# Fitting a helical minibinder to a glutaredoxin

A binder for this site on a glutaredoxin from Alphaproteobacteria has to handle mixed chemistry in a small space. Where a loop runs into a helix, aromatic and aliphatic side chains sit beside exposed backbone, a histidine and a charged arginine. Burying the greasy parts is generally favorable, but polar groups that lose their water need new partners.

The target sequence is: MTAKVEIYTKFGCPYCVRAMHLLDTKGVAYSEYDVTMGGAKRDEMVARAPGARTVPQIFINDVAIGGSDDLRELDYEGKLDSLLAVAGN

The starting design, a 91-residue minibinder, is: NRRARRRRLGRQFKRQMLGLIDEYKESGGDSRVLERMARLVKDHLLAIGEYIDAKLFLRQLSQAKNDEQKAIVVLDWAKYRLHQDAEEEAD

Co-folded model of the target and the binder:
């Protein structure tokens, strides 16, 4: 389990905690970037996911996955485990 | 049936929560009203069988460092359920 996983979150966000719970059940490490107060990480999120204005925003090996529903759909389709198994750079 | 009961609970939650939100505003953010709102969110999640969400809500609430952060968690979770319950009512 060596994929590079990043998630942009806000404090109090239910979709964010549900997404992180799913990642936790997979036993993967991920970097959480709190964008509650805006700043450089929010600007980074917007630049990396054009058109994305909400949290969470999830990236696996620099590929934009989308939000909580998108992550759940990948898992439901049986595709998330293989994505997480691919080593990141 | 389970779906009909869930819809009834969603309507009850909406009425009760909107009432508590009005009380919270009128009181200028009384922490006792906020605590009642938090209990209503928890009790509703449990009543509709969303046990994982109830656990996540309570954990996030325990991480709140002050009443401002607690209000954010409670209001965002209440808004989340109001939206989800409305979606289910429309089915």
């Amino acid at each position: 389990m060596t994929a590079k996983v990043e998630i942009y979150t806000k404090f109090g966000c239910p979709y964010c905690v549900r997404a992180m719970h799913l990642l936790d059940t997979k036993g993967v490490a991920y970097s959480e970037y709190d964008v509650t107060m805006g700043g450089a990480k929010r600007d980074e999120m917007v630049a990396r996911a054009p058109g994305a204005r909400t949290v969470p925003q999830i990236f696996i090996n620099d590929v934009a996955i989308g939000g909580s529903d998108d992550l759940r759909e990948l898992d439901y389709e049986g595709k998330l485990d293989s994505l997480l198994a691919v080593a990141g750079n | 049936n389970r779906r009909a009961r869930r819809r009834r609970l969603g309507r009850q939650f909406k009425r009760q929560m909107l009432g508590l939100i009005d009380e919270y505003k009128e009181s200028g953010g009384d922490s006792r009203v906020l605590e009642r709102m938090a209990r209503l969110v928890k009790d509703h999640l449990l009543a509709i069988g969303e046990y994982i969400d109830a656990k996540l809500f309570l954990r996030q609430l325990s991480q709140a460092k002050n009443d401002e952060q607690k209000a954010i968690v409670v209001l965002d979770w209440a808004k989340y359920r109001l939206h989800q319950d409305a979606e289910e009512e429309a089915d």

Every structure and outcome here is a computed prediction, and none comes from a binding measurement.

Helices 3 and 4 of the binder face the target. On helix 3, I52, D53, L56 and Q60 meet a patch formed by the target's G12, V17, R18 and H21. On helix 4, Q69, V73, W77, Y80 and Q84 reach the target's F11, P14, Y15, V17 and R18. Each variant adds one mutation to the running best, which at first is this starting design.

## 1. What does I52→V do on helix 3?

Predicted affinity is essentially unchanged, and the starting design remains the running best. Valine, like isoleucine, rests against the target's H21, so the extra carbon of isoleucine seems dispensable.

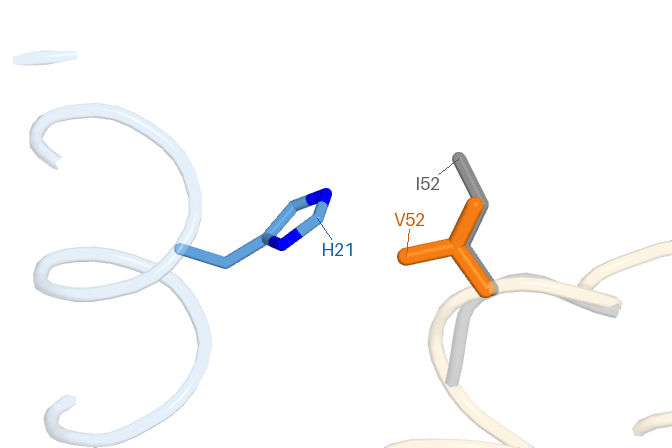
I52→V is shown with the old side chain in gray, the new one in orange and the target's H21 in blue. Dashes in these pictures mark polar contacts in a single prediction; the text counts only contacts that most of the models share.

## 2. How does I21→M fare on helix 1?

This variant is a far better predicted binder and becomes the running best. Neither side chain at binder position 21 makes lasting contact with the target, so contacts do not explain the gain. Flexible methionine may sit better within the binder's own fold.

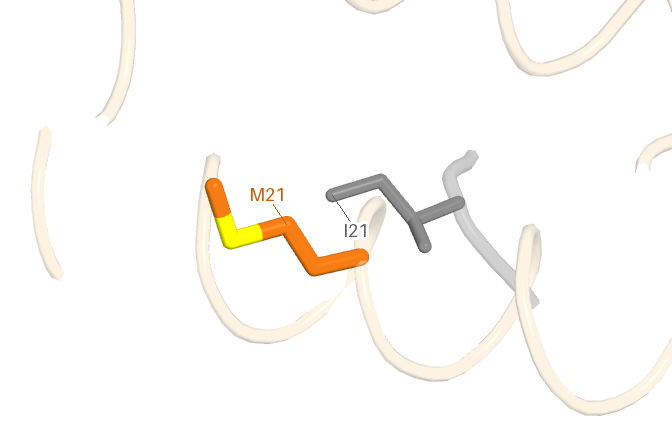
I21→M is shown with no target residue close enough to draw.

## 3. What follows from K14→F on helix 1?

The mutation is expected to hurt, and the binder keeps K14. Neither the charged lysine nor the aromatic phenylalanine consistently touches the target, which leaves the loss without an explanation at the interface.

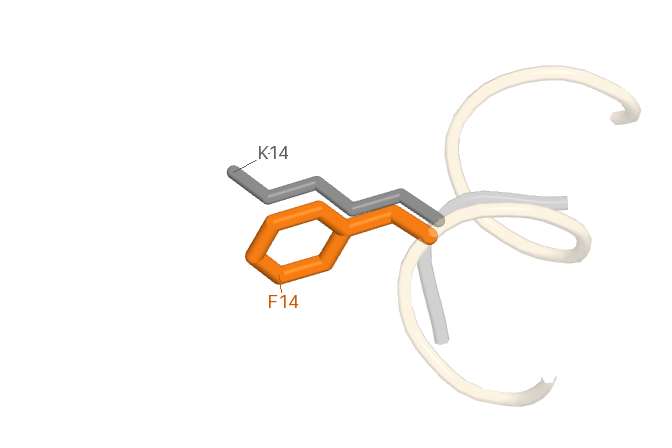
K14→F appears with no target residue in drawing range.

## 4. What happens with L56→Y on helix 3?

Predicted affinity decreases sharply, so leucine stays. L56 nestles against the target's V17, R18 and H21, whereas tyrosine keeps only V17. The target's R18 also loses its contact and salt bridge with binder D53 and its hydrogen bond with binder Y80. The large ring probably fits poorly and unsettles the arginine's surroundings.

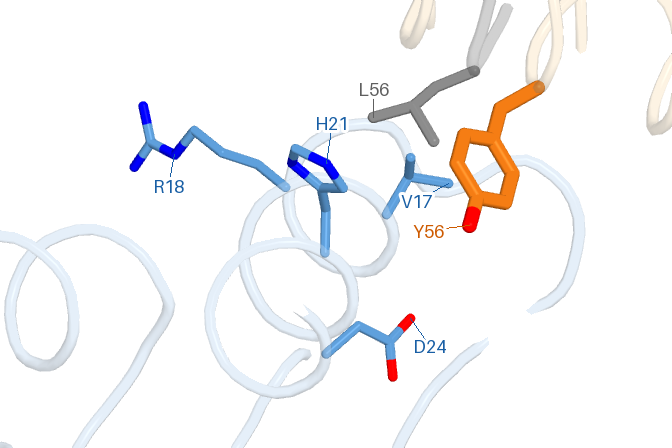
L56→Y is shown among the target's V17, R18, H21 and D24.

## 5. Does I52→L change the prediction?

Yes, the variant is inferior by the score and is set aside. Leucine still meets the target's H21, but on helix 4, binder D76 loses touch with target P14, and binder Y80 no longer lies against target R18. Leucine and isoleucine differ only in where they branch, so shape may affect how the binder settles.

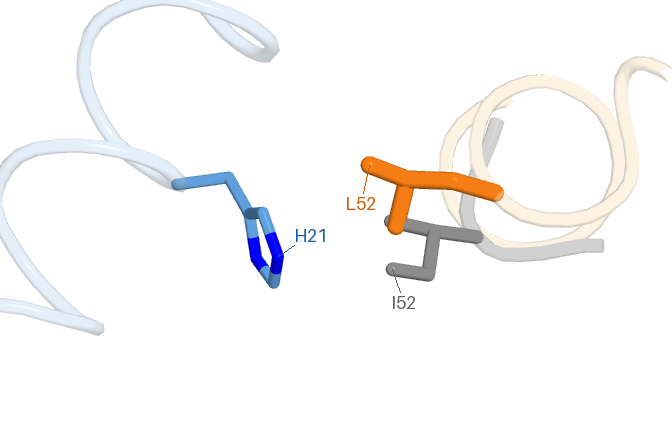
I52→L is shown beside the target's H21.

## 6. What does Y80→W do on helix 4?

It gives a poorer predicted binder, and Y80 is retained. Tryptophan covers the target's P14, Y15 and R18 just as tyrosine does, but the hydrogen bond to R18 disappears, as does the contact between binder D76 and target P14. The missing hydroxyl is a likely cause, though the extra bulk could also matter.

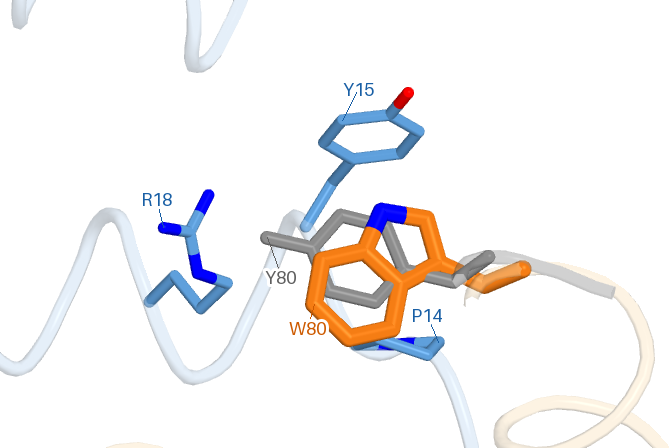
Y80→W appears with the target's P14, Y15 and R18.

## 7. How does Y80→E compare?

This variant is far inferior by the score, so tyrosine stays. Glutamate could in principle pair with the target's R18, yet the model finds no reliable placement for the binder. Losing the ring that covers the target's P14 and Y15 plausibly costs more than a charge can repay.

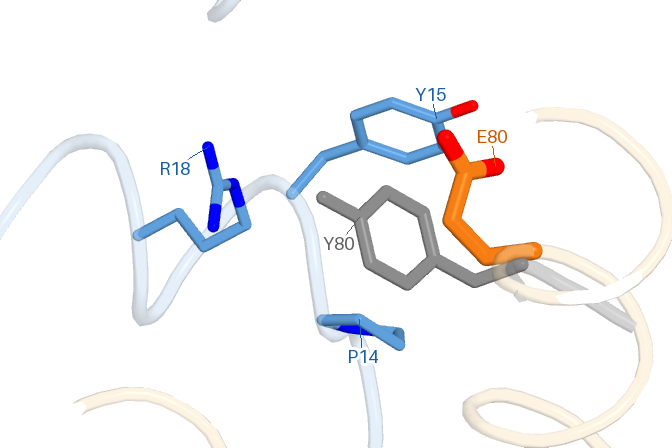
The Y80→E variant is overlaid on the earlier design's pose, with the target's P14, Y15 and R18.

## 8. What comes of Q60→M on helix 3?

Predicted affinity decreases, and the mutation is dropped. In the running best, Q60 touches the target's G12, while methionine reaches both G12 and V17. The added contact does not explain the loss, but a polar amide may suit this spot by the loop better than a greasy chain.

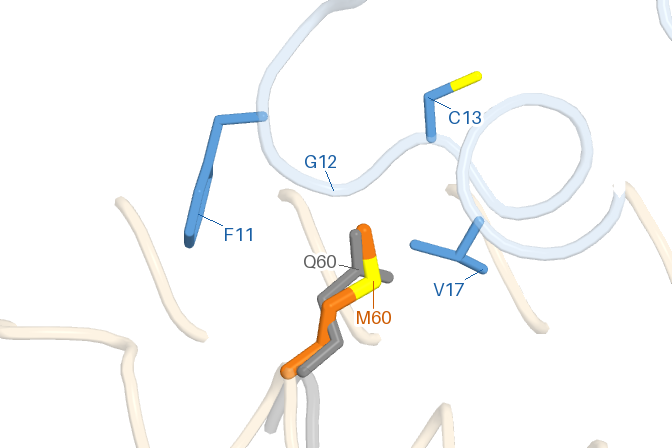
Q60→M is shown near the target's F11, G12, C13 and V17.

## 9. What is the effect of I52→Q?

It is expected to hurt badly, and I52 remains. Isoleucine leans on the target's H21, but with glutamine the complex is too uncertain for contacts to be read. A longer, polar side chain seems a poor substitute for a compact hydrophobic one here.

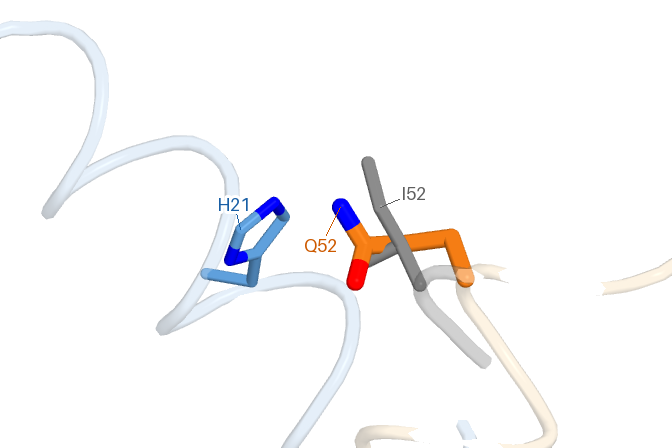
I52→Q appears next to the target's H21.

## 10. Where does K55→A lead on helix 3?

Predicted affinity increases, and A55 joins M21 in the running best. Neither lysine nor alanine has a persistent target contact, but binder W77 gains one with the target's R18. Alanine favors helices and removes a positive charge, either of which might help indirectly.

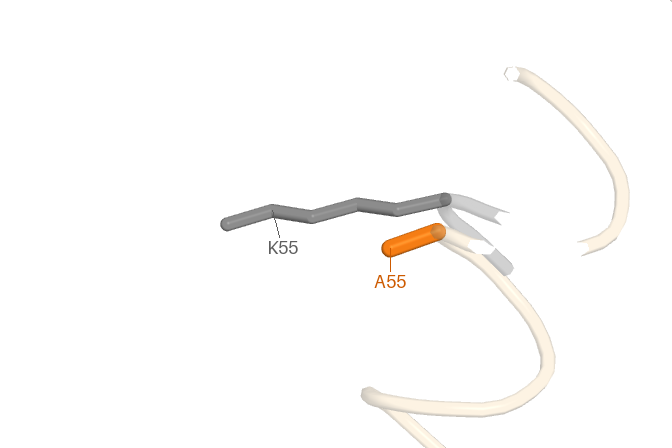
K55→A is shown with no target residue near enough to include.

## 11. How does the design respond to L56→V?

It becomes a far poorer predicted binder, so L56 is kept. Leucine spans the target's V17, R18 and H21, while the valine variant has no dependable docked arrangement. Valine is probably too short for that span, and it is also less comfortable in a helix.

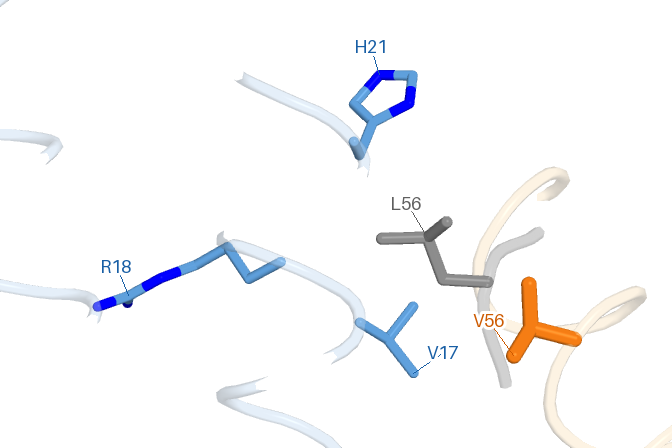
L56→V is shown with the target's V17, R18 and H21.

## 12. What does D76→N do on helix 4?

The mutation is expected to help and is carried forward with M21 and A55. Aspartate sits against the target's G12 and P14. Asparagine keeps the P14 contact and forms a hydrogen bond to the backbone of G12. Its amide can donate a hydrogen bond where a carboxylate cannot, and is cheaper to bury, which likely accounts for the gain.

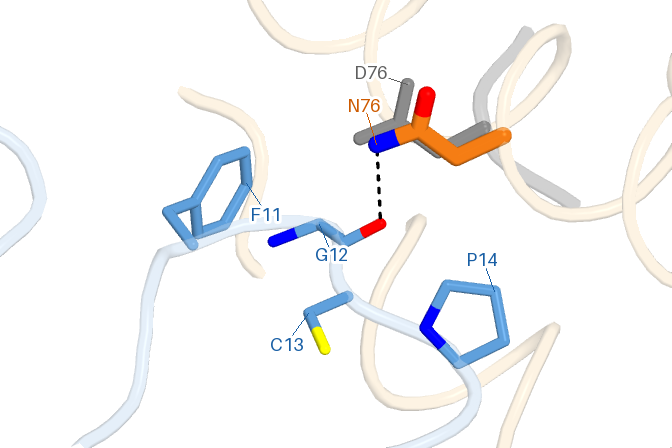
D76→N appears beside the target's F11, G12, C13 and P14.

## 13. What about N76→G?

This variant is inferior by the score, and N76 stays. Glycine only grazes the target's G12 and P14, and the backbone hydrogen bond is gone. That supports a direct role for the asparagine side chain, although glycine may also loosen helix 4.

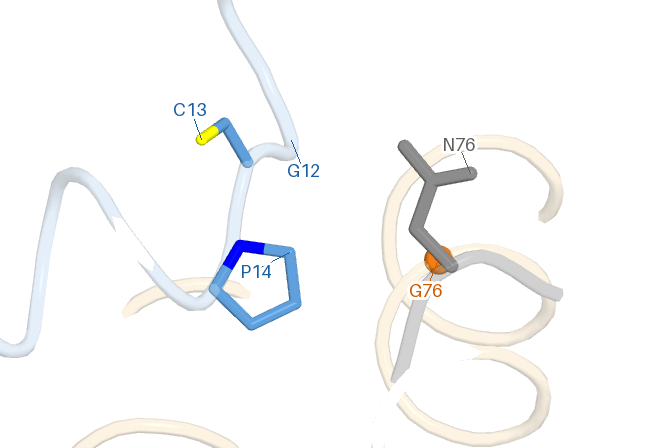
N76→G is shown with the target's G12, C13 and P14.

## 14. How does V41→L fare on helix 2?

It is about level by the score, so the running best keeps V41. Neither residue engages the target in a sustained way, and the binder appears to tolerate the slightly larger hydrophobic side chain.

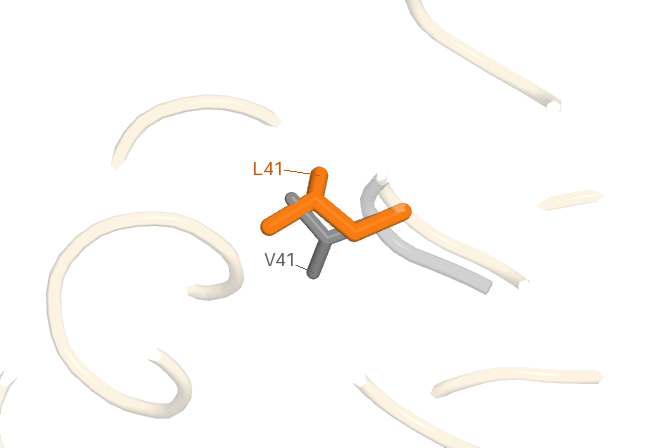
V41→L appears with no target residue close enough to draw.

## 15. What happens with I52→E?

Predicted affinity decreases, and isoleucine is retained. Glutamate keeps the contact with the target's H21 and adds a hydrogen bond to it, which may not repay the cost of partly burying a charge. The contacts do not reveal why glutamate is less damaging than glutamine.

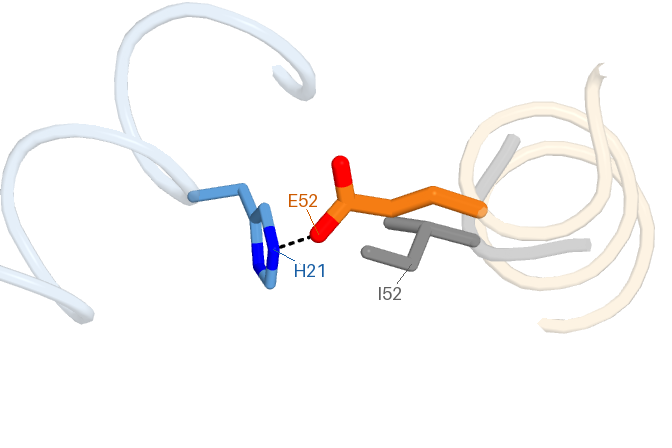
I52→E is shown alongside the target's H21.

## 16. What follows from L56→E?

The mutation is expected to hurt severely and is not kept. The binder shifts on the target, and glutamate touches V17 but loses leucine's contacts with R18 and H21. The target's R18 also gives up its salt bridge with binder D53, along with its hydrogen bond and packing with binder Y80. As with tyrosine, replacing leucine appears to disrupt the whole arrangement around the arginine.

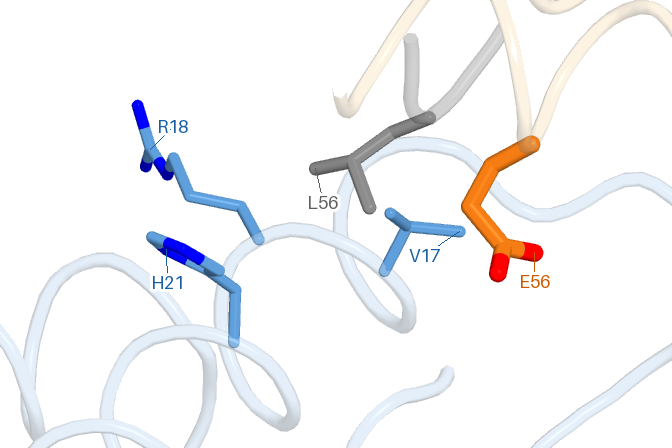
L56→E appears among the target's V17, R18 and H21.

## The resulting design

The best design overall combines I21→M, K55→A and D76→N: NRRARRRRLGRQFKRQMLGLMDEYKESGGDSRVLERMARLVKDHLLAIGEYIDAALFLRQLSQAKNDEQKAIVVLNWAKYRLHQDAEEEAD

It is a far better predicted binder than the starting design, and its interface is modelled with confidence.

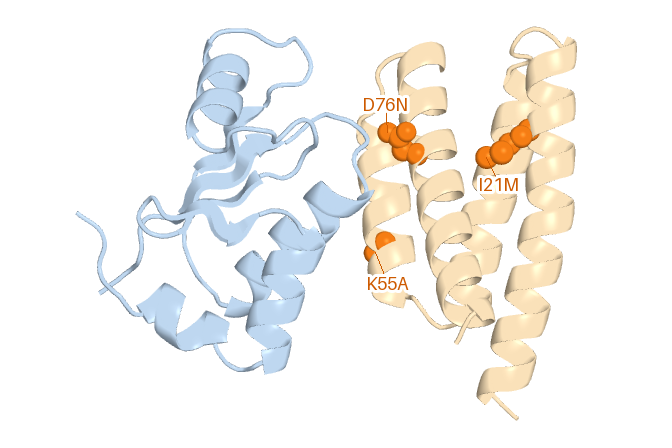
The final complex shows the target in pale blue and the binder in pale orange, with the mutated side chains M21, A55 and N76 as orange spheres.

## What this target wants from a binder

The predictions favor a close fit around the target's R18. Binder L56 lies across it and the neighboring V17 and H21, binder D53 supplies a salt bridge, and binder Y80 hydrogen bonds to it while covering the target's P14 and Y15. Position 56 does best with leucine, and position 80 with an aromatic ring bearing a hydroxyl. Against the target's H21, position 52 prefers a hydrophobic side chain that branches next to the backbone, either isoleucine or valine.

At the target's G12, the predictions favor neutral amides, namely binder Q60 and N76. Binder Q69 and V73 cover the target's F11, and binder W77 meets its P14 and V17, though these positions, like D53, are untested. Away from direct contact, binder M21 and A55 raise predicted affinity for reasons that remain uncertain.

The mutations to avoid most, by these predictions, are tyrosine, valine or glutamate at 56, glutamate at 80 and glutamine at 52. A nearby arginine is not enough reason to trade a well-fitted leucine or tyrosine for a negative charge.